A binder at this site on a rhodanese-like domain-containing protein from Gammaproteobacteria faced a mixed chemical problem. Greasy side chains on a helix and a nearby loop lay among acidic, basic and polar groups, so covering the hydrocarbon also meant accommodating charges.

Target sequence: MPEGNYAGDLTCQEAWDVLTNDPTAVLVDVRTRIEWQLIGKPDLASVNKEPLYLQWVTMEGINPHFIEELKAQLVEKGVARDAPIIFMCQSGGRSRMSAMQCMEQGYSNCYNLAEGFEGALDEQQHRNSINGWKVAGLPWTQS

Starting nanobody (VHH): QVQLQESGGGLVQAGGSLRLSCAASGNSDLFYIIGWYRQAPGKEREFVAAIATNGNSLYADSVKGRFTISRDNAKNTVYLQMNSLKPEDTAVYYCASIHLEYWGQGTQVTVSS

The two are predicted to dock like this:
């Protein structure tokens, strides 16, 4: 595993508190488009925000345009270099890598939402039972 | 350990139908969503359709109304029913796991006019 640096892991509740209390904070969902459409998306309307969406993995493998597109989206939204940037995926793996890469680009507060959208597998190999965005009772939508 | 195997491809005249199968073996977590993708000669691979274990499905616009994705969870098999085929559907069709880590070998579909 790379030993890259990032600001730390957050639970879903900690991430929600940051998004609620810091107007500069953003959430970046790095899941695949299929996951966004078939599993659901976080809903940040109640805190007057919209998630940023950028796939960590595409049909080409690890997204070769990830950093270029991440920086473009952060600049377009006016995200300051010291703003909290929280990365989320299914259960914390892809988003940890994303947070490390974002830190390398000069953003100082890149966090990994370690629980993710769907959380850990339980003993029966099911998600959304131990932890994760939905288990935490946070708002989400599904198409 | 994890394997995906496509079958059911072949040669068919325009307007005809084919049914592709994607048999999956190994860890069931990887089969939560299985998708179909295709690659025509000289073109990049593109998304066709995907289905979750609960039956929710998604289609590319180019195939909506003509293709139907389904699954048999007891057999760990996902199907792509392709109707009203056009020469533009000619491609190698692949199935792949949710995070695009595992791909089948592909099955050729050729639609003649």
């Amino acid at each position: 595993m790379p030993e890259g640096n990032y600001a730390g892991d957050l639970t879903c509740q900690e991430a929600w508190d940051v998004l609620t209390n810091d107007p500069t904070a953003v959430l970046v969902d790095v899941r695949t488009r299929i996951e966004w459409q078939l599993i659901g998306k976080p809903d940040l309307a109640s805190v007057n925000k919209e998630p940023l969406y950028l796939q960590w993995v595409t049909m080409e493998g690890i997204n070769p345009h990830f950093i270029e597109e991440l920086k473009a989206q952060l600049v377009e939204k006016g995200v300051a270099r010291d703003a909290p940037i929280i990365f989320m995926c299914q259960s914390g793996g892809r988003s940890r890598m994303s947070a490390m890469q974002c830190m390398e680009q000069g953003y100082s507060n890149c966090y990994n939402l370690a629980e993710g959208f769907e959380g850990a597998l339980d003993e029966q190999q099911h998600r959304n039972s131990i932890n994760g965005w939905k288990v935490a009772g946070l708002p989400w939508t599904q198409s | 350990q994890v394997q995906l195997q496509e079958s059911g491809g072949g040669l068919v005249q325009a307007g005809g139908s084919l049914r592709l199968s994607c048999a999956a073996s190994g860890n069931s977590d990887l089969f939560y969503i299985i998708g179909w993708y295709r690659q025509a000669p000289g073109k990049e691979r593109e998304f066709v359709a995907a289905i979750a274990t609960n039956g929710n499905s998604l289609y590319a616009d180019s195939v909506k109304g003509r293709f139907t994705i389904s699954r048999d969870n007891a057999k760990n098999t996902v199907y792509l029913q392709m109707n009203s085929l056009k020469p533009e559907d000619t491609a190698v069709y692949y199935c792949a796991s949710i995070h695009l880590e595992y791909w089948g070998q592909g099955t050729q579909v050729t639609v003649s006019s």

Every structure and binding outcome here was computed, and none came from an experiment. Residues are numbered sequentially along each chain, without an antibody scheme. Every swap was in the binder, and each candidate was compared with the baseline, the best design up to that point.

The first candidate combined Asp29 to Tyr, Ile51 to Val and Asn56 to Asp, and in summary was a neutral change in predicted binding. In CDR1, Tyr29 gave up the salt bridge to target Arg127 but lay against target Leu121 and Gln125, which perhaps compensated. The two CDR2 positions had little contact before or after. The baseline stayed.

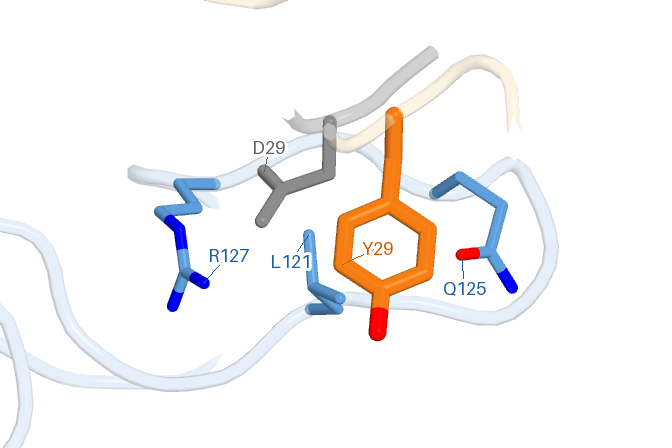
Asp29 to Tyr beside target Leu121, Gln125 and Arg127, with the old side chain gray, the new one orange and target residues blue, as in all close-ups. The close-ups each come from a single predicted structure, whose polar contacts are dashed; a bond that most other predictions lack is treated as absent in the text.

Looking at Ala50 to Ile, the predicted binding verdict was strongly unfavorable. This CDR2 alanine had rested against Ile34 on the target helix, and with isoleucine the binder could not be placed reliably. There was probably little room for more than a methyl group.

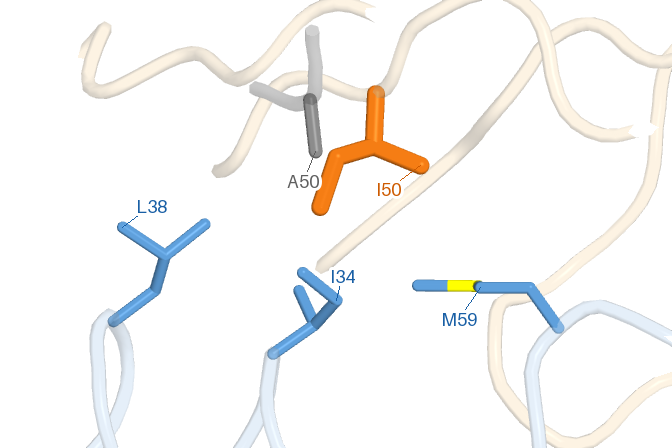
Ala50 to Ile, with target Ile34, Leu38 and Met59.

Binding was modelled for Tyr32 to Lys, Ala52 to Val, Ser57 to Glu and Leu58 to Val, which together hurt it. Tyr32 had touched target Ile39 and hydrogen-bonded to Glu118, Leu58 had covered target Gln37 and Leu38, and the other two had only grazed Leu38. No dependable complex emerged, and no single swap could be blamed.

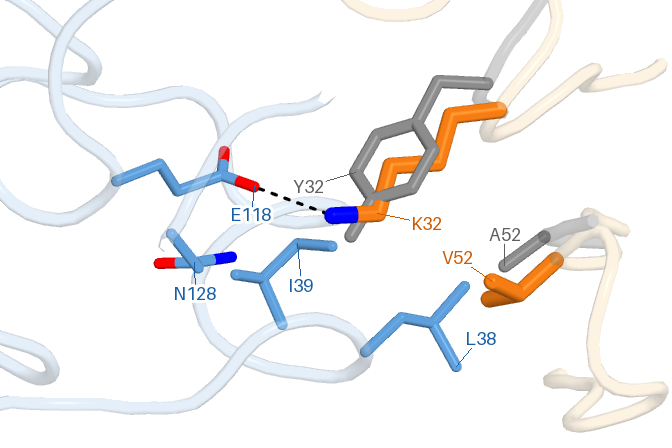
Tyr32 to Lys and Ala52 to Val, with target Leu38, Ile39, Glu118 and Asn128.

Ala50 to Tyr with Ser57 to Met amounted to a large predicted setback, leaving the binding geometry uncertain. Ser57 had been marginal to the interface, whereas Ala50 sat against target Ile34. Crowding at position 50 was again the likely cause, though the paired swap prevented a firm assignment.

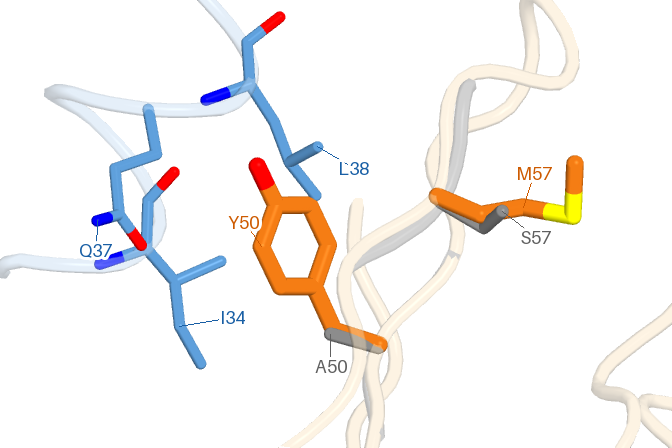
Ala50 to Tyr and Ser57 to Met laid onto the earlier design's pose, with target Ile34, Gln37 and Leu38.

For Asn56 to Trp, the computed verdict was strongly unfavorable. Asparagine had only brushed target Leu38 and Gln142, yet tryptophan left no trustworthy placement. A broad, rigid ring may have been hard to fit at this edge.

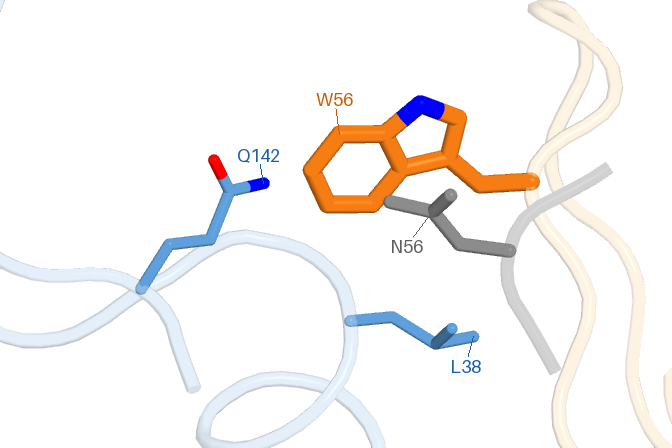
Asn56 to Trp, with target Leu38 and Gln142.

Binding was evaluated for Glu101 to Gln, which was predicted to help. Neither side chain held a steady contact from this CDR3 position, so contacts did not explain the gain. Removing a negative charge may have eased longer-range repulsion from the site's glutamates. This candidate became the baseline.

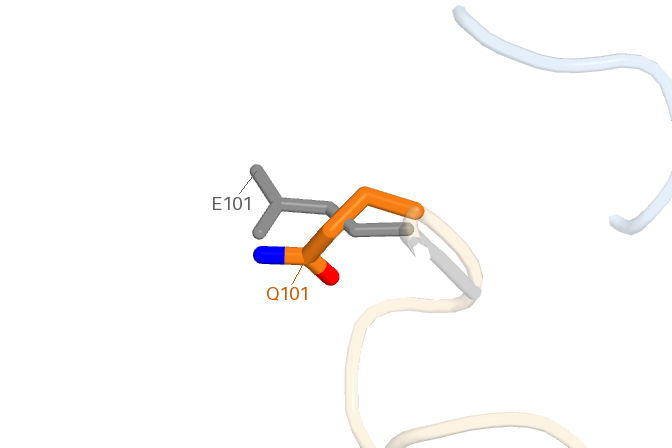
Glu101 to Gln, with no target residue near enough to draw.

Taken together, Ser28 to Leu, Asp29 to Gln and Tyr32 to Lys were a predicted setback. Leu28 lost serine's hydrogen bond to target Gln125. Gln29 stayed against target Leu121, but its salt bridge to Arg127 became a hydrogen bond. Lys32 kept contact with target Ile39 and formed a salt bridge to Glu118, which apparently did not offset the losses.

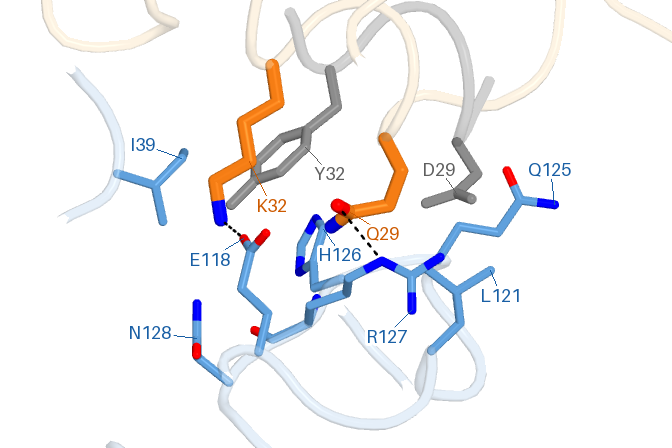
Tyr32 to Lys and Asp29 to Gln, with target Ile39, Glu118, Leu121, Gln125, His126, Arg127 and Asn128.

Looking at Tyr32 to Arg with Leu58 to Val, the predicted verdict was favorable. Arg32 traded tyrosine's packing and hydrogen bond for a salt bridge to target Glu118, while the shorter Val58 kept target Leu38 and released Gln37. Elsewhere, binder Ser28 bonded to the backbone of target Gln125, binder Asp29 to target Gln90, and binder Ile98 reached target Ile34. Pairing the charge at position 32 while retaining Asp29 plausibly helped, although neither swap was isolated. Both entered the baseline.

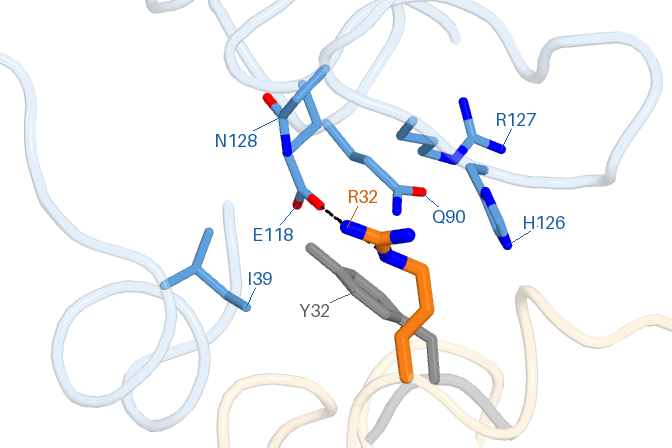
Tyr32 to Arg, with target Ile39, Gln90, Glu118, His126, Arg127 and Asn128.

Binding was computed for Val58 to Phe with Ser97 to Arg, which hurt it badly. Val58 had sat against target Leu38, and Ser97 in CDR3 had skimmed target Met59. The candidate had no reliable docked arrangement, and either larger side chain could have crowded the interface.

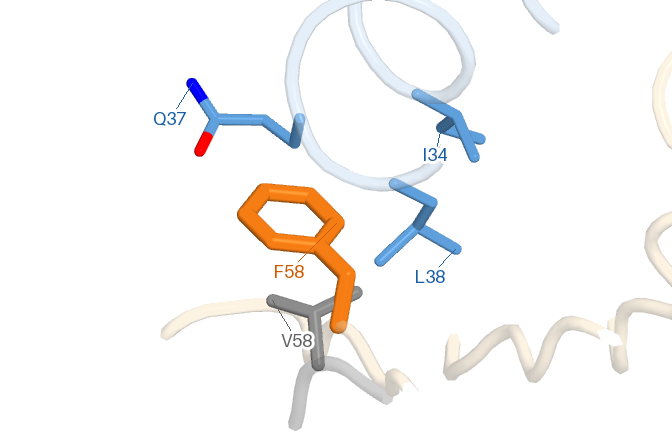
Val58 to Phe, with target Ile34, Gln37 and Leu38.

In summary, Ser28 to Ile, Phe31 to Thr, Asn56 to Arg and Leu100 to Tyr made a predicted improvement. Asn56 had by then been hydrogen-bonded to the backbone of target Leu38. Arg56 instead bonded to the backbone of target Gln37 and Ser143 and lay along Gln142, a reach that suits a long, flexible hydrogen-bond donor. Tyr100 covered target Thr32, Thr58 and Met59, where the baseline's leucine had no steady contact. Ile28 kept its packing against target Gln125 without the hydrogen bond, and position 31 remained out of contact.

The binder also shifted. Its Ile33 moved from target Glu35 to Leu38, its Ile98 and His99 engaged target Glu35, and its Asp29 and Ala52 lost target Gln90 and Leu38, respectively. Credit belonged to the set, and all four swaps were carried forward.

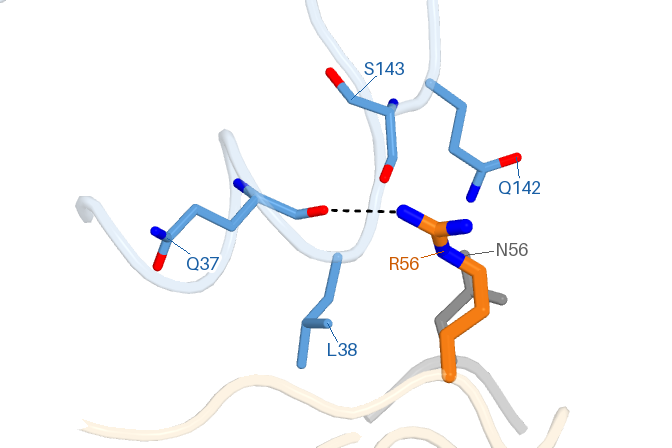
Asn56 to Arg, with target Gln37, Leu38, Gln142 and Ser143.

For Asp29 to Ser, the predicted verdict was strongly unfavorable. Aspartate had nestled against target Leu121 and Arg127 and formed a salt bridge with the latter, whereas serine merely grazed target Gln125. Since tyrosine had been tolerated in an earlier combination, the damage probably reflected losing charge and packing together.

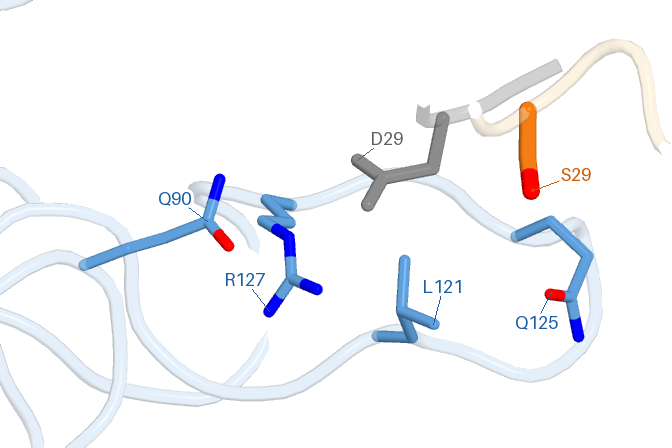
Asp29 to Ser, with target Gln90, Leu121, Gln125 and Arg127.

Binding was modelled for Ala52 to Ser with Thr53 to Ser, which neither helped nor hurt. Position 52 still only brushed target Leu38, and position 53 stayed clear. Binder His99 gained packing with target Glu35, while binder Ile33 lost target Ile34. The baseline was unchanged.

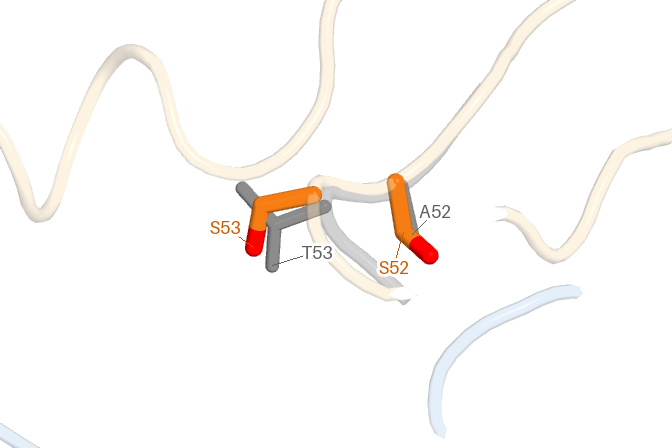
Ala52 to Ser and Thr53 to Ser, with no target residue near enough to draw.

Arg56 to Thr with Tyr100 to Ala added up to a large predicted setback, with no credible placement of the binder. Threonine was probably too short for arginine's backbone bonds to target Gln37 and Ser143, and alanine for tyrosine's coverage of target Thr32, Thr58 and Met59. Their shares of the loss could not be separated.

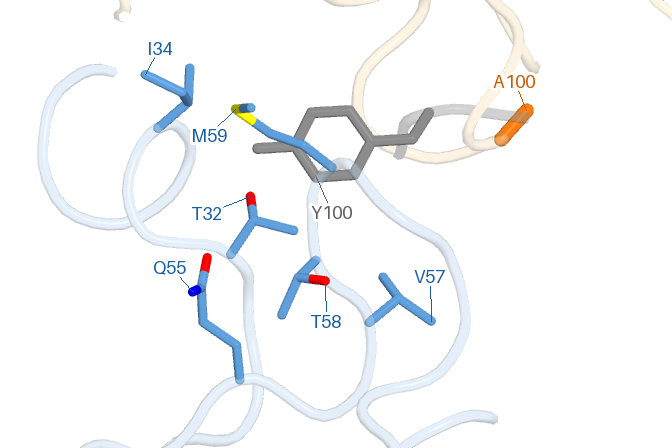
Tyr100 to Ala, with target Thr32, Ile34, Gln55, Val57, Thr58 and Met59.

Looking at Leu30 to Ala, Ala52 to Ser and Ser57 to Thr, the computed verdict was neutral. Position 30 made no steady contact, and the other two remained on the fringe of target Leu38. Binder Arg56 lost its bond to the backbone of target Gln37 without evident cost. None of these swaps was kept.

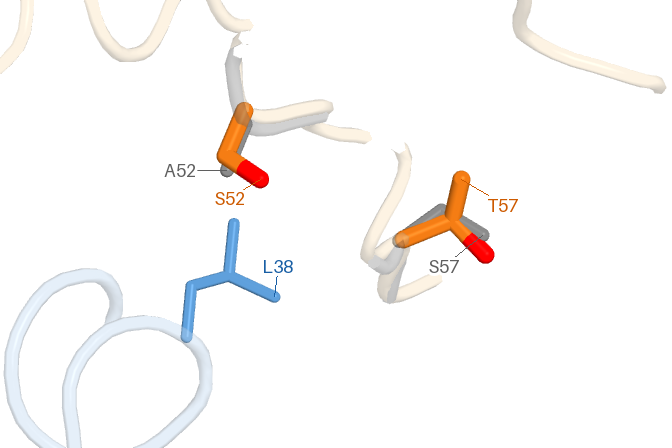
Ala52 to Ser and Ser57 to Thr, with target Leu38.

Binding was evaluated for Ala52 to Ser alone, which was predicted to make little difference. Both small side chains skimmed target Leu38, and the hydroxyl found no partner. Binder Ile33 again slipped off target Ile34, and the baseline stood.

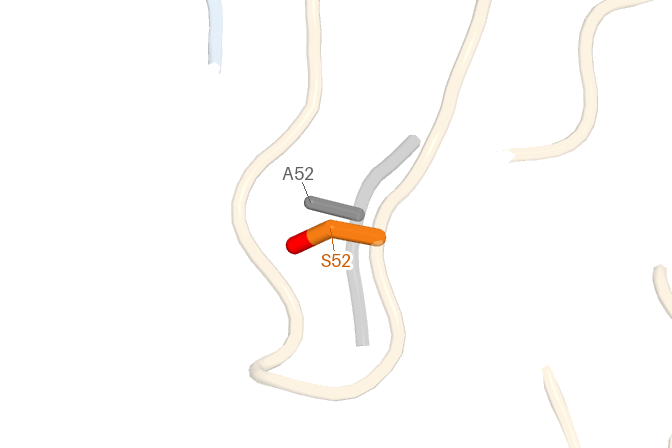
Ala52 to Ser, with no target residue near enough to draw.

Arg32 to Lys with Ser57 to Leu came out as a neutral change in predicted binding. Lysine preserved the salt bridge to target Glu118 and, like arginine, sat near the positive target Arg127, suggesting that either cation served. Leu57 hardly reached target Leu38, and binder Ile33 lost target Ile34. The baseline was retained.

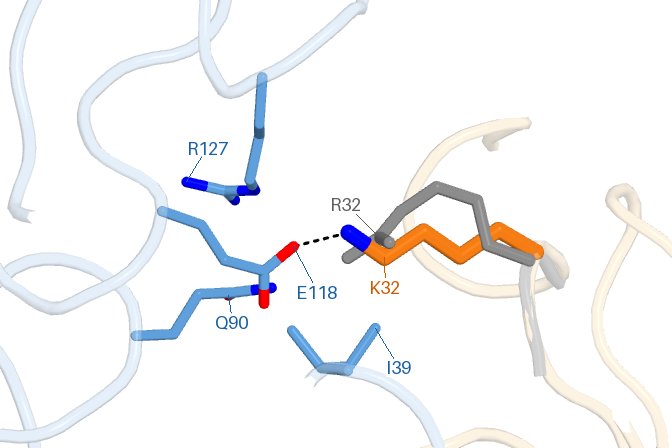
Arg32 to Lys, with target Ile39, Gln90, Glu118 and Arg127.

For Ile28 to Val, Ala52 to Pro, Arg56 to Gln and Val58 to Pro, the predicted verdict was strongly unfavorable. The complex became too uncertain to interpret. Two prolines may have distorted CDR2 beside target Leu38, while the shorter residues at 28 and 56 may have weakened contact with target Gln125 and the target backbone, respectively.

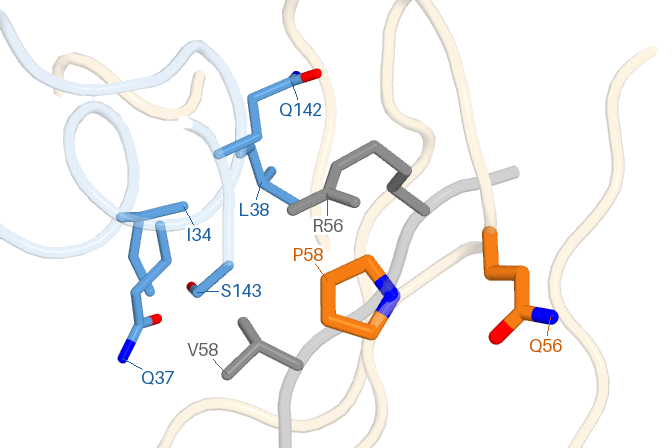
Arg56 to Gln and Val58 to Pro, with target Ile34, Gln37, Leu38, Gln142 and Ser143.

Binding was computed for Leu30 to Ala, Ile98 to Val and His99 to Leu, which helped it. In CDR3, position 98 moved from target Glu35 to Ile34, a natural partner for valine. Leu99 lay against target Glu35, giving up histidine's hydrogen bonds to it and to target Arg94. Binder Gln101 reached target Met59, while binder Tyr100 left Thr32, Thr58 and Met59. Ala30 remained out of contact, so CDR3 repacking was the likelier source of the gain. All three swaps were kept.

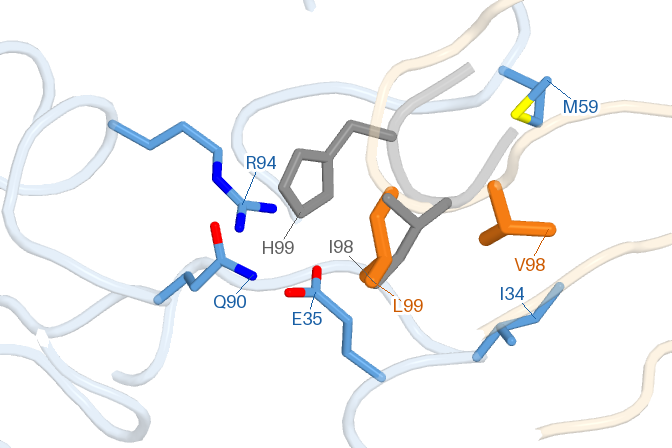
His99 to Leu and Ile98 to Val, with target Ile34, Glu35, Met59, Gln90 and Arg94.

That candidate was the best overall, with a confidently modelled interface and far better predicted binding than the starting nanobody.

Final sequence: QVQLQESGGGLVQAGGSLRLSCAASGNIDATRIIGWYRQAPGKEREFVAAIATNGRSVYADSVKGRFTISRDNAKNTVYLQMNSLKPEDTAVYYCASVLYQYWGQGTQVTVSS

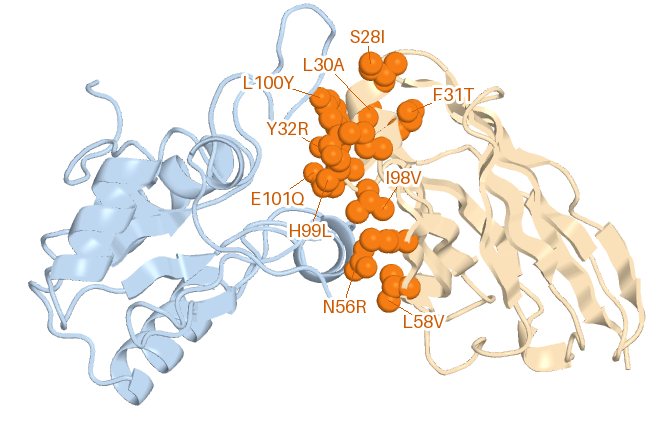
The whole final complex, with the target pale blue, the binder pale orange and side chains that differ from the start as orange spheres.

The predictions favored compact hydrophobic side chains over the target's helical Ile34, Leu38 and Ile39, supplied by binder Ile33, Phe47, Ala50, Val58 and Val98, with Leu99 against target Glu35. Target Met59 was covered by the binder's framework Tyr37 and Trp103 and by its neutral Gln101, which was preferred to glutamate. Around this core, they favored binder Asp29 against target Leu121 and Arg127, arginine or lysine at binder position 32 opposite target Glu118, and a long donor such as binder Arg56 reaching the target backbone. Binder positions 30, 52, 53 and 57 tolerated modest changes.

The predictions argued against enlarging binder Ala50, placing tryptophan at 56 or trimming Asp29 to serine. With less certainty, because the swaps came in groups, they also disfavored prolines in CDR2, added bulk at 58 and 97, and shortening Arg56 and Tyr100 together.